User: How can a nanobody grip a site made mostly of loops, where prolines and other nonpolar side chains lie among arginines, a lysine and aspartates? The target is bacterial 2-(1,2-epoxy-1,2-dihydrophenyl)acetyl-CoA isomerase.

Target sequence: MSATQMQLGDVAVSIEDGIATLTLDRRPHNAITTETAVALAEFFRSAAERSDVRVVLLTAAGPIFCAGADIGDMSGIAERTTLDYRNGYTAHTKLFEAMWETEVPVISAVGGKVAGIGWMLALLADLVVADQDVRWTHTFTRRGMVPHAGDPYFLTRLIPFRRLMEISLLSDGVSGSTLEEWGIVNRAVPADAVVATARELAERLAVGPTRSLGMTKQLYRRALDLPIQAALTDERASVALIATTHDRAEGLAAFVEGRPPVFLGR

Starting nanobody: DVQLVESGGGLVQPGGSLRLSCAASESISNFIVMAWYRQGPGEQRELVAVIFGPEFRFYADSVKGRFTISRDNAKNMVYLLMSNLRPEDTAVYYCNRDPNAPWGQGTQVTVSS

The two are predicted to dock like this:
């Protein structure tokens, strides 16, 4: 499909020119409900199977990108069991697994405040563009809580350890500019340039060799956890699979012929 | 469900000031995010100000520098202090924490000479 609109809980999806633009809109807080987490997880799991999706651009409406999880009505809090607390973030964890594992490039355009599990929504993208002035807060310990929904697993892989301890234990908040300086986000730009900068990156990836880009990001992500022999086996399998694609043949032909390649994402 | 009751609106002259109040039926200390919206005649409801935790405040460009959002958790109140009011600030003002939560009746602010 060359142009598609759909809704995934609180996320509006517009697919055009190979770019799936996902806009979280549950203003003002943009907290992720269980329903939204389930719908988003399914989208990320199936994104690489869609011929009309070559890159995902994730953004949010309003001054807050994501304030965290919304796990239900506060009126039922006193009735929650230990098991309810243990399982309350299962849907959000599965969303973040799906984001980690998706075989298409993902860019986040972070134009607003980030708190709680919103850190993972922003940082599990492959490229991150952030508002240079907006502060992100990792607020779990300020509330006597621990990070959850996969936060310790994922952020340990994305943030230098001493910076992660500072972010999590002191919880004072960190600006987009500081996150760029620390190598955690790719671009920190003025508020009015966040979406445009992220879209420029998405447009570049949307005309790229989608299967190659998706397999490449996955080789790196899986290598973080694989023993060397398994990682090298995974690499060899990927090399063999990419050789069957149109884009690999086109890339080689264009190089030999001295012309720009024309990738189709297949 | 939490009920929110807006008050403090009225008729003021341009340049005047008003303080809007939002009273909640339950403790607001559990609501990390609270916001004020407004809806002018024939217009859609728009976000005016946000308070998130102890440090984050947001204001729409049209009101920045003139409006101040605050909260008093002990009194179960959220406030919007509006100063240097303009005719274009005329609207019904609402507070809420979640767009899917029930809206109150709002409080009318009219700025005219």

Model: It has to cover nonpolar surface without burying unpaired charges. Every structure and binding verdict here comes from computation, not measurement. Numbering runs sequentially along each chain, not by an antibody scheme, and each mutant is compared with the reference, the best design so far.

User: What do N30G in CDR1 and F56R in CDR2 do?

Model: N30 has no steady partner, while F56 rests against target K113. The mutant ranks worse and has no reliable pose. Arginine may be repelled by that lysine, though glycine could also loosen CDR1.

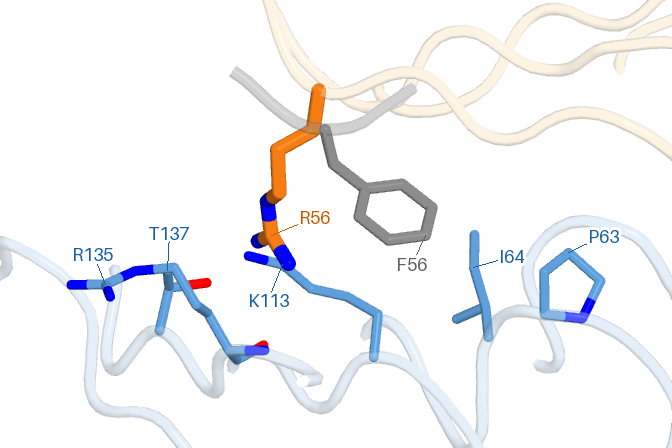
F56R overlaid on the earlier pose, with the old side chain gray, the new one orange, and target residues including P63, I64 and K113 blue. Dashes in these pictures mark polar contacts in a single prediction; the text goes by what most predictions agree on, which may be fewer bonds.

User: And I32D in CDR1 with F58Y in CDR2?

Model: I32 grazes target R143, and F58 lies on target P63. The modelled interface improves, making this the reference. D32 forms a salt bridge with R143, Y58 stays on P63, and binder F56 now reaches that proline too. The charge pair is a plausible cause, but neither mutation is tested alone.

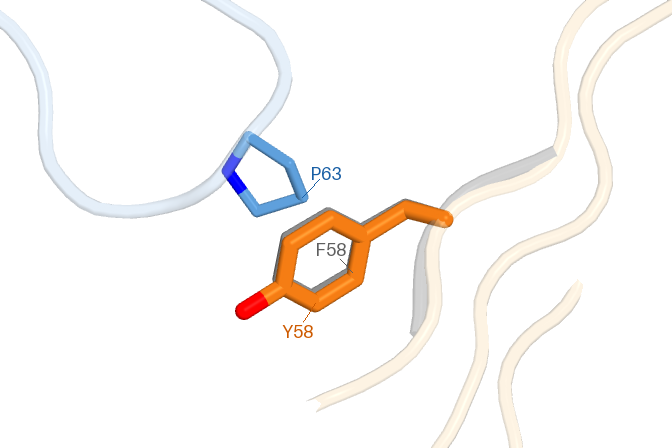
F58Y beside target P63.

User: What about F52I and F56W, both in CDR2?

Model: F52 nestles among target I64, A67, K113 and A115, while F56 covers target P63, I64 and K113. This is a far poorer predicted binder, with no dependable placement. Isoleucine may fill the patch less well than a flat ring, and tryptophan may crowd it.

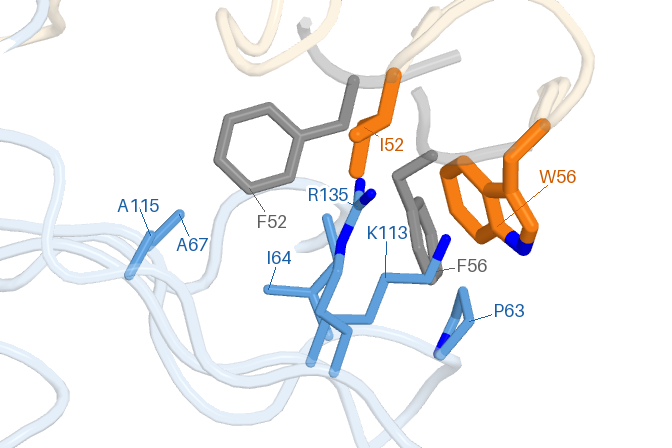
F52I and F56W with target P63, I64, A67, K113 and A115.

User: How do R97H and D98N in CDR3 fare?

Model: R97 has a backbone hydrogen bond to target H29. D98 pairs with target R26, although it also sits near the like-charged target D70. The mutant ranks worse, and its pose is uncertain. Neutralizing D98 may cost more in attraction than it saves in repulsion, but histidine could contribute.

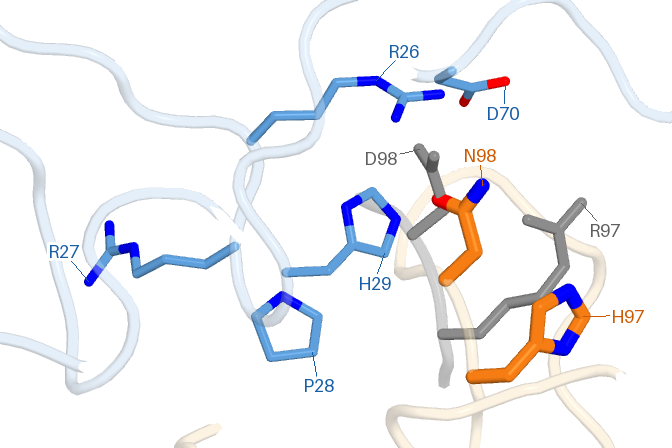
R97H and D98N near target R26, H29 and D70.

User: Suppose V50A in CDR2 comes with P99V in CDR3?

Model: V50 touches target P28 and P63, and P99 leans on target R26 and R27. The modelled interface deteriorates sharply, leaving no trustworthy contacts to inspect. Alanine may leave a gap by the target prolines, while valine offers the arginines no polar side chain.

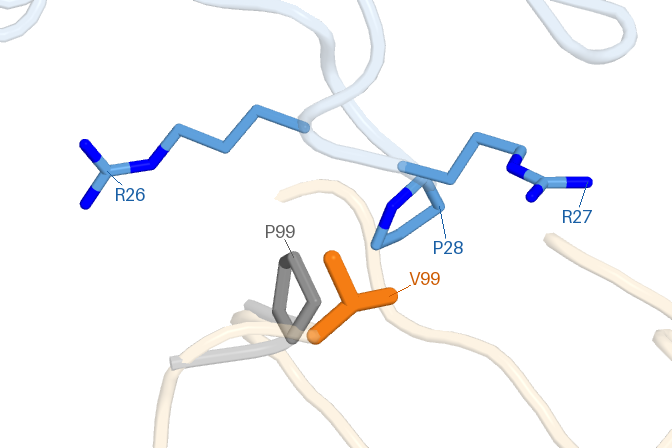
P99V superimposed on the earlier pose, by target R26, R27 and P28.

User: What happens with F52V and R97W?

Model: F52 occupies the patch around target I64 and A115, and R97 has its backbone bond to target H29. The pair ranks far worse, without a convincing pose. A smaller residue at 52 may again underfill the patch, though the bulky tryptophan is another suspect.

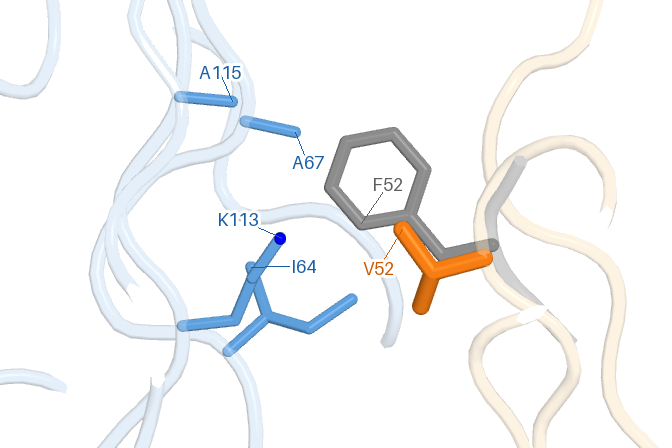
F52V placed on the earlier pose, among target I64, A67, K113 and A115.

User: And E55D in CDR2 with N100R in CDR3?

Model: E55 only brushes target R135, R142 and D172, as N100 does target D10 and R26. This mutant is a better predicted binder and becomes the reference. D55 forms a salt bridge with target K113, and R100 forms one with target D10 while lying against R26. The new pairings seem to outweigh the repulsion between the arginines.

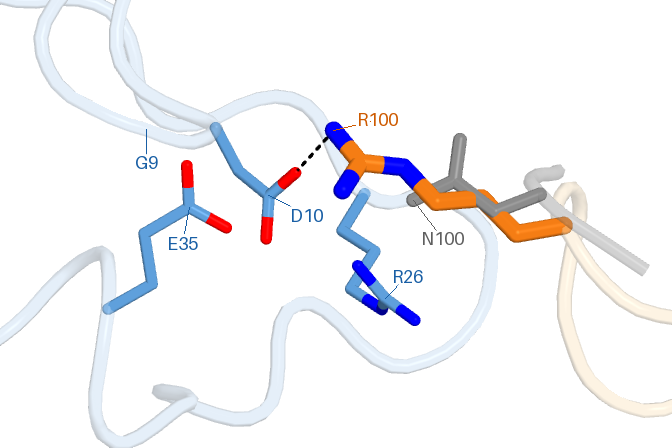
N100R with target G9, D10 and R26.

User: What follows from N30S and D98R?

Model: N30 now touches target M74, while D98 pairs with target R26 and hydrogen-bonds to target H29. The result ranks far worse and cannot be placed reliably. Reversing the charge next to R26 probably turns attraction into repulsion.

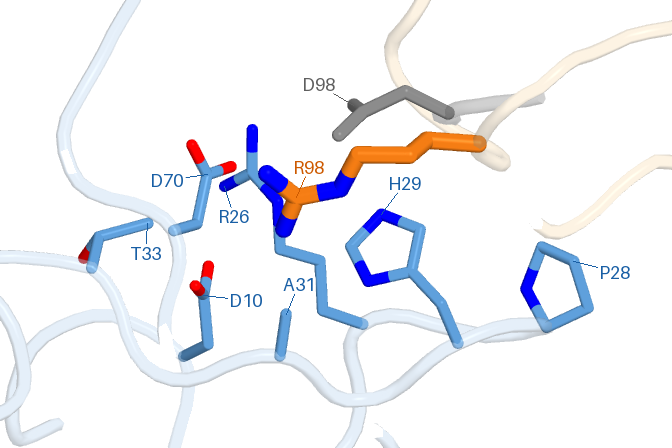
D98R overlaid on the earlier pose, near target R26, H29 and D70.

User: How about R97N with P99Y?

Model: R97 now only skims target P28 and H29, and P99 rests on target R26 and R27. The modelled interface deteriorates greatly, and no clear pose emerges. Tyrosine may be too bulky here, or losing R97 may reshape CDR3.

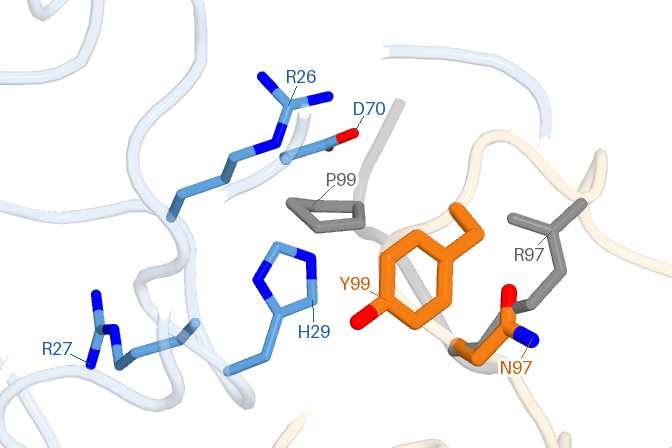
R97N and P99Y on the earlier pose, with target R26, R27 and H29.

User: What if P99Y comes with A35I in CDR1 instead?

Model: A35 sits against target P28, next to the arginines that P99 touches. This too is a far poorer predicted binder, with its position unresolved. The shared tyrosine looks more suspect, although isoleucine could also crowd P28.

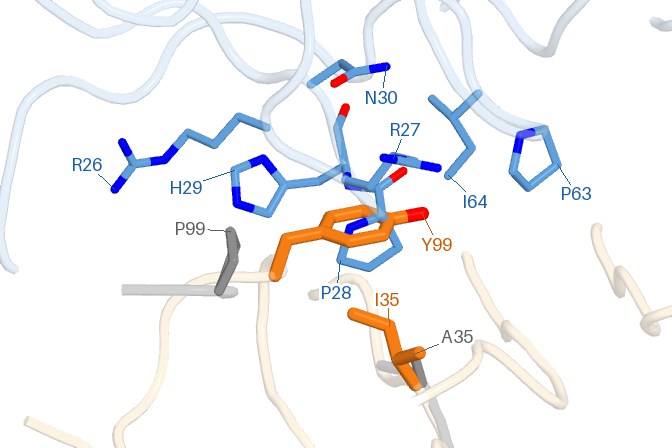
A35I and P99Y superimposed on the earlier pose, by target R26, R27 and P28.

User: What do V33E in CDR1 and D98N give?

Model: V33 fits against target P28, H29 and I64, and D98 engages target R26 and H29. The mutant ranks far worse, with no credible pose. It plausibly pushes a charge onto largely nonpolar surface while giving up a salt bridge.

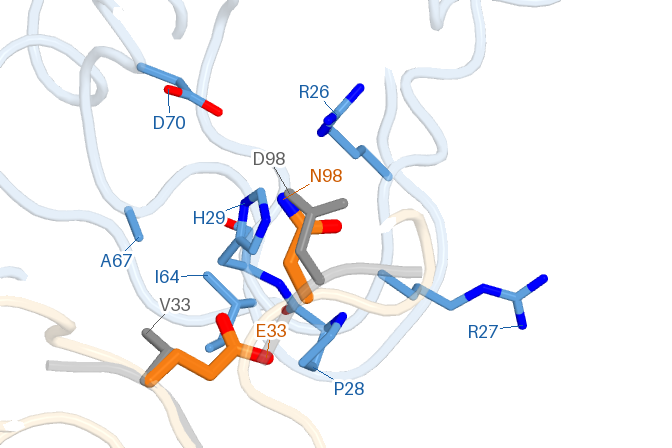
V33E and D98N on the earlier pose, near target R26, P28, H29 and I64.

User: And exchanging ring types, with F52Y and Y58F?

Model: F52 contacts target I64, A67, K113 and A115, while Y58 covers target P63. The modelled interface deteriorates severely, and the new contacts are uncertain. Since F58 sits on P63 in the starting design, the likelier problem is an added hydroxyl at 52 that lacks room or a partner.

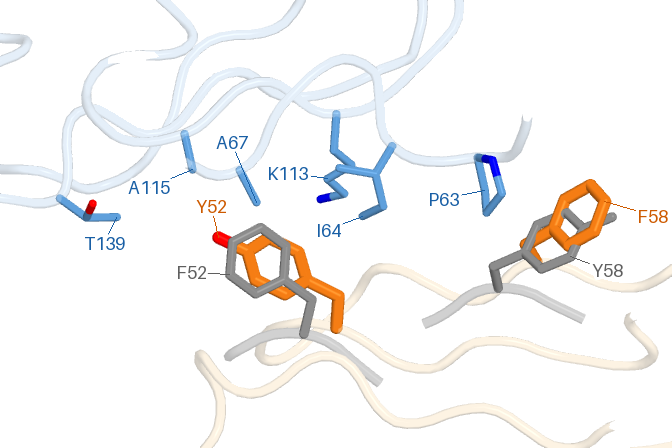
F52Y and Y58F with target P63, I64, A67, K113 and A115.

User: What about N30S with P99E?

Model: N30 lies on target M74, and P99 on target R26 and R27. The mutant ranks better and is the new reference. S30 keeps the M74 contact, while E99 rests against R27, adding a salt bridge and a backbone-to-backbone hydrogen bond with it. Binder D98 settles against R26 and is no longer close to target D70, while binder V50 leaves target P28. Glutamate probably helps by supplying a negative charge and, unlike proline, a backbone NH. The serine's own effect is not isolated, but its presence here points to D98R as the earlier liability.

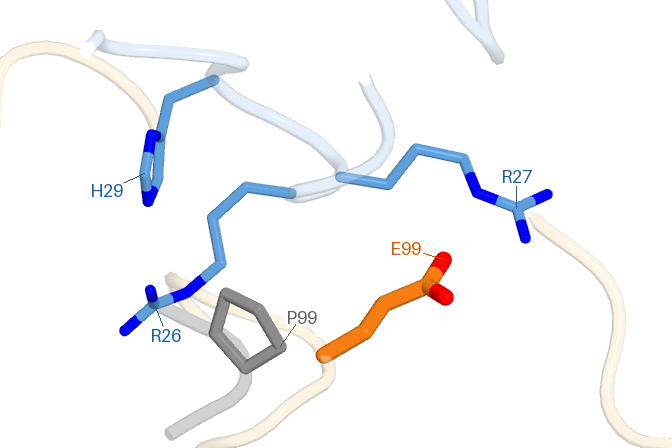
P99E beside target R26, R27 and H29.

User: How do S30I and Y58P compare?

Model: S30 touches target M74, and Y58 touches target P63. This is a poorer predicted binder. Both new residues keep those partners, and binder V50 regains target P28. However, binder A35 loses P28, framework L47 loses P63, and E99 loses its backbone bond to target R27. Proline may distort the binder's backbone enough to disturb these other contacts.

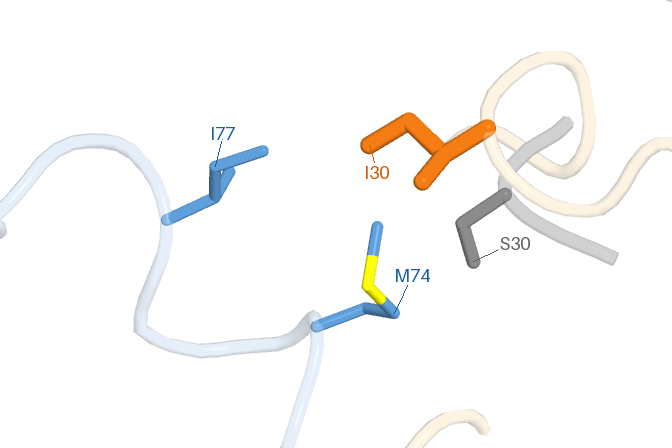
S30I with target M74 and I77.

User: And V33S with R100K?

Model: V33 contacts target P28, H29 and I64, while R100 pairs with target D10 and lies along target R26. The mutant ranks far worse, and its pose shifts. S33 hydrogen-bonds to H29 but gives up P28 and I64, and K100 keeps only the D10 bridge. Binder V50 regains P28, yet D32 loses its bridge to target R143 and D98 lets go of H29. Valine's nonpolar bulk, arginine's reach, or both may hold the nanobody in register.

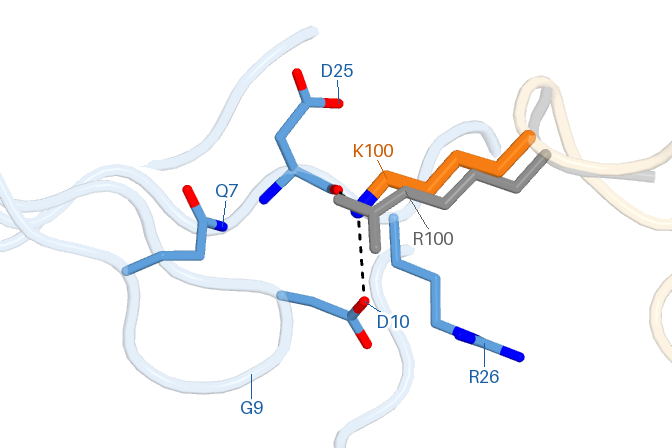
R100K near target D10, D25 and R26.

User: Which design comes out best, and what does this target want?

Model: The best carries N30S, I32D, E55D, F58Y, P99E and N100R. It ranks far better than the start, and its interface is predicted with confidence.

Final nanobody: DVQLVESGGGLVQPGGSLRLSCAASESISSFDVMAWYRQGPGEQRELVAVIFGPDFRYYADSVKGRFTISRDNAKNMVYLLMSNLRPEDTAVYYCNRDERAPWGQGTQVTVSS

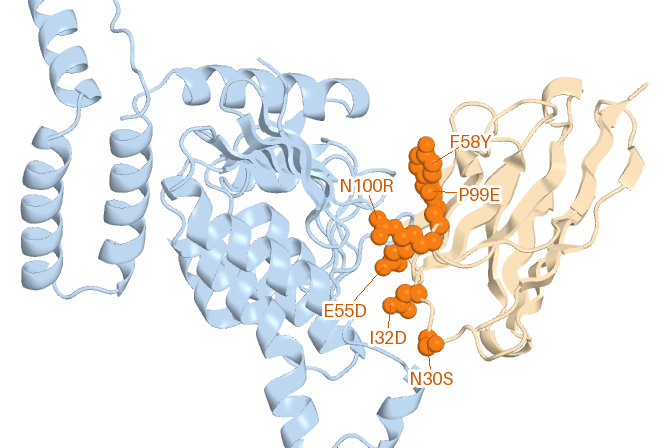
The whole final complex, with the target pale blue, the binder pale orange, and side chains that differ from the start as orange spheres.

The predictions favor a nonpolar center. Binder V33 and a small A35 sit on target P28, binder L47, F56 and Y58 cover target P63, and an unsubstituted F52 ring meets target I64, A67, K113 and A115.

Around it, they favor complementary charges: binder D32, D98 and E99 facing target R143, R26 and R27 respectively, and binder R100 facing target D10. Binder S30 touches target M74. D55 is retained, though its bridge to target K113 is not among the final contacts.

Because the mutations come in pairs, individual preferences remain inferences. With that limit, the predictions argue against shrinking or hydroxylating F52, a polar residue at 33, removing or reversing the charge at 98, valine or tyrosine at 99, and proline at 58.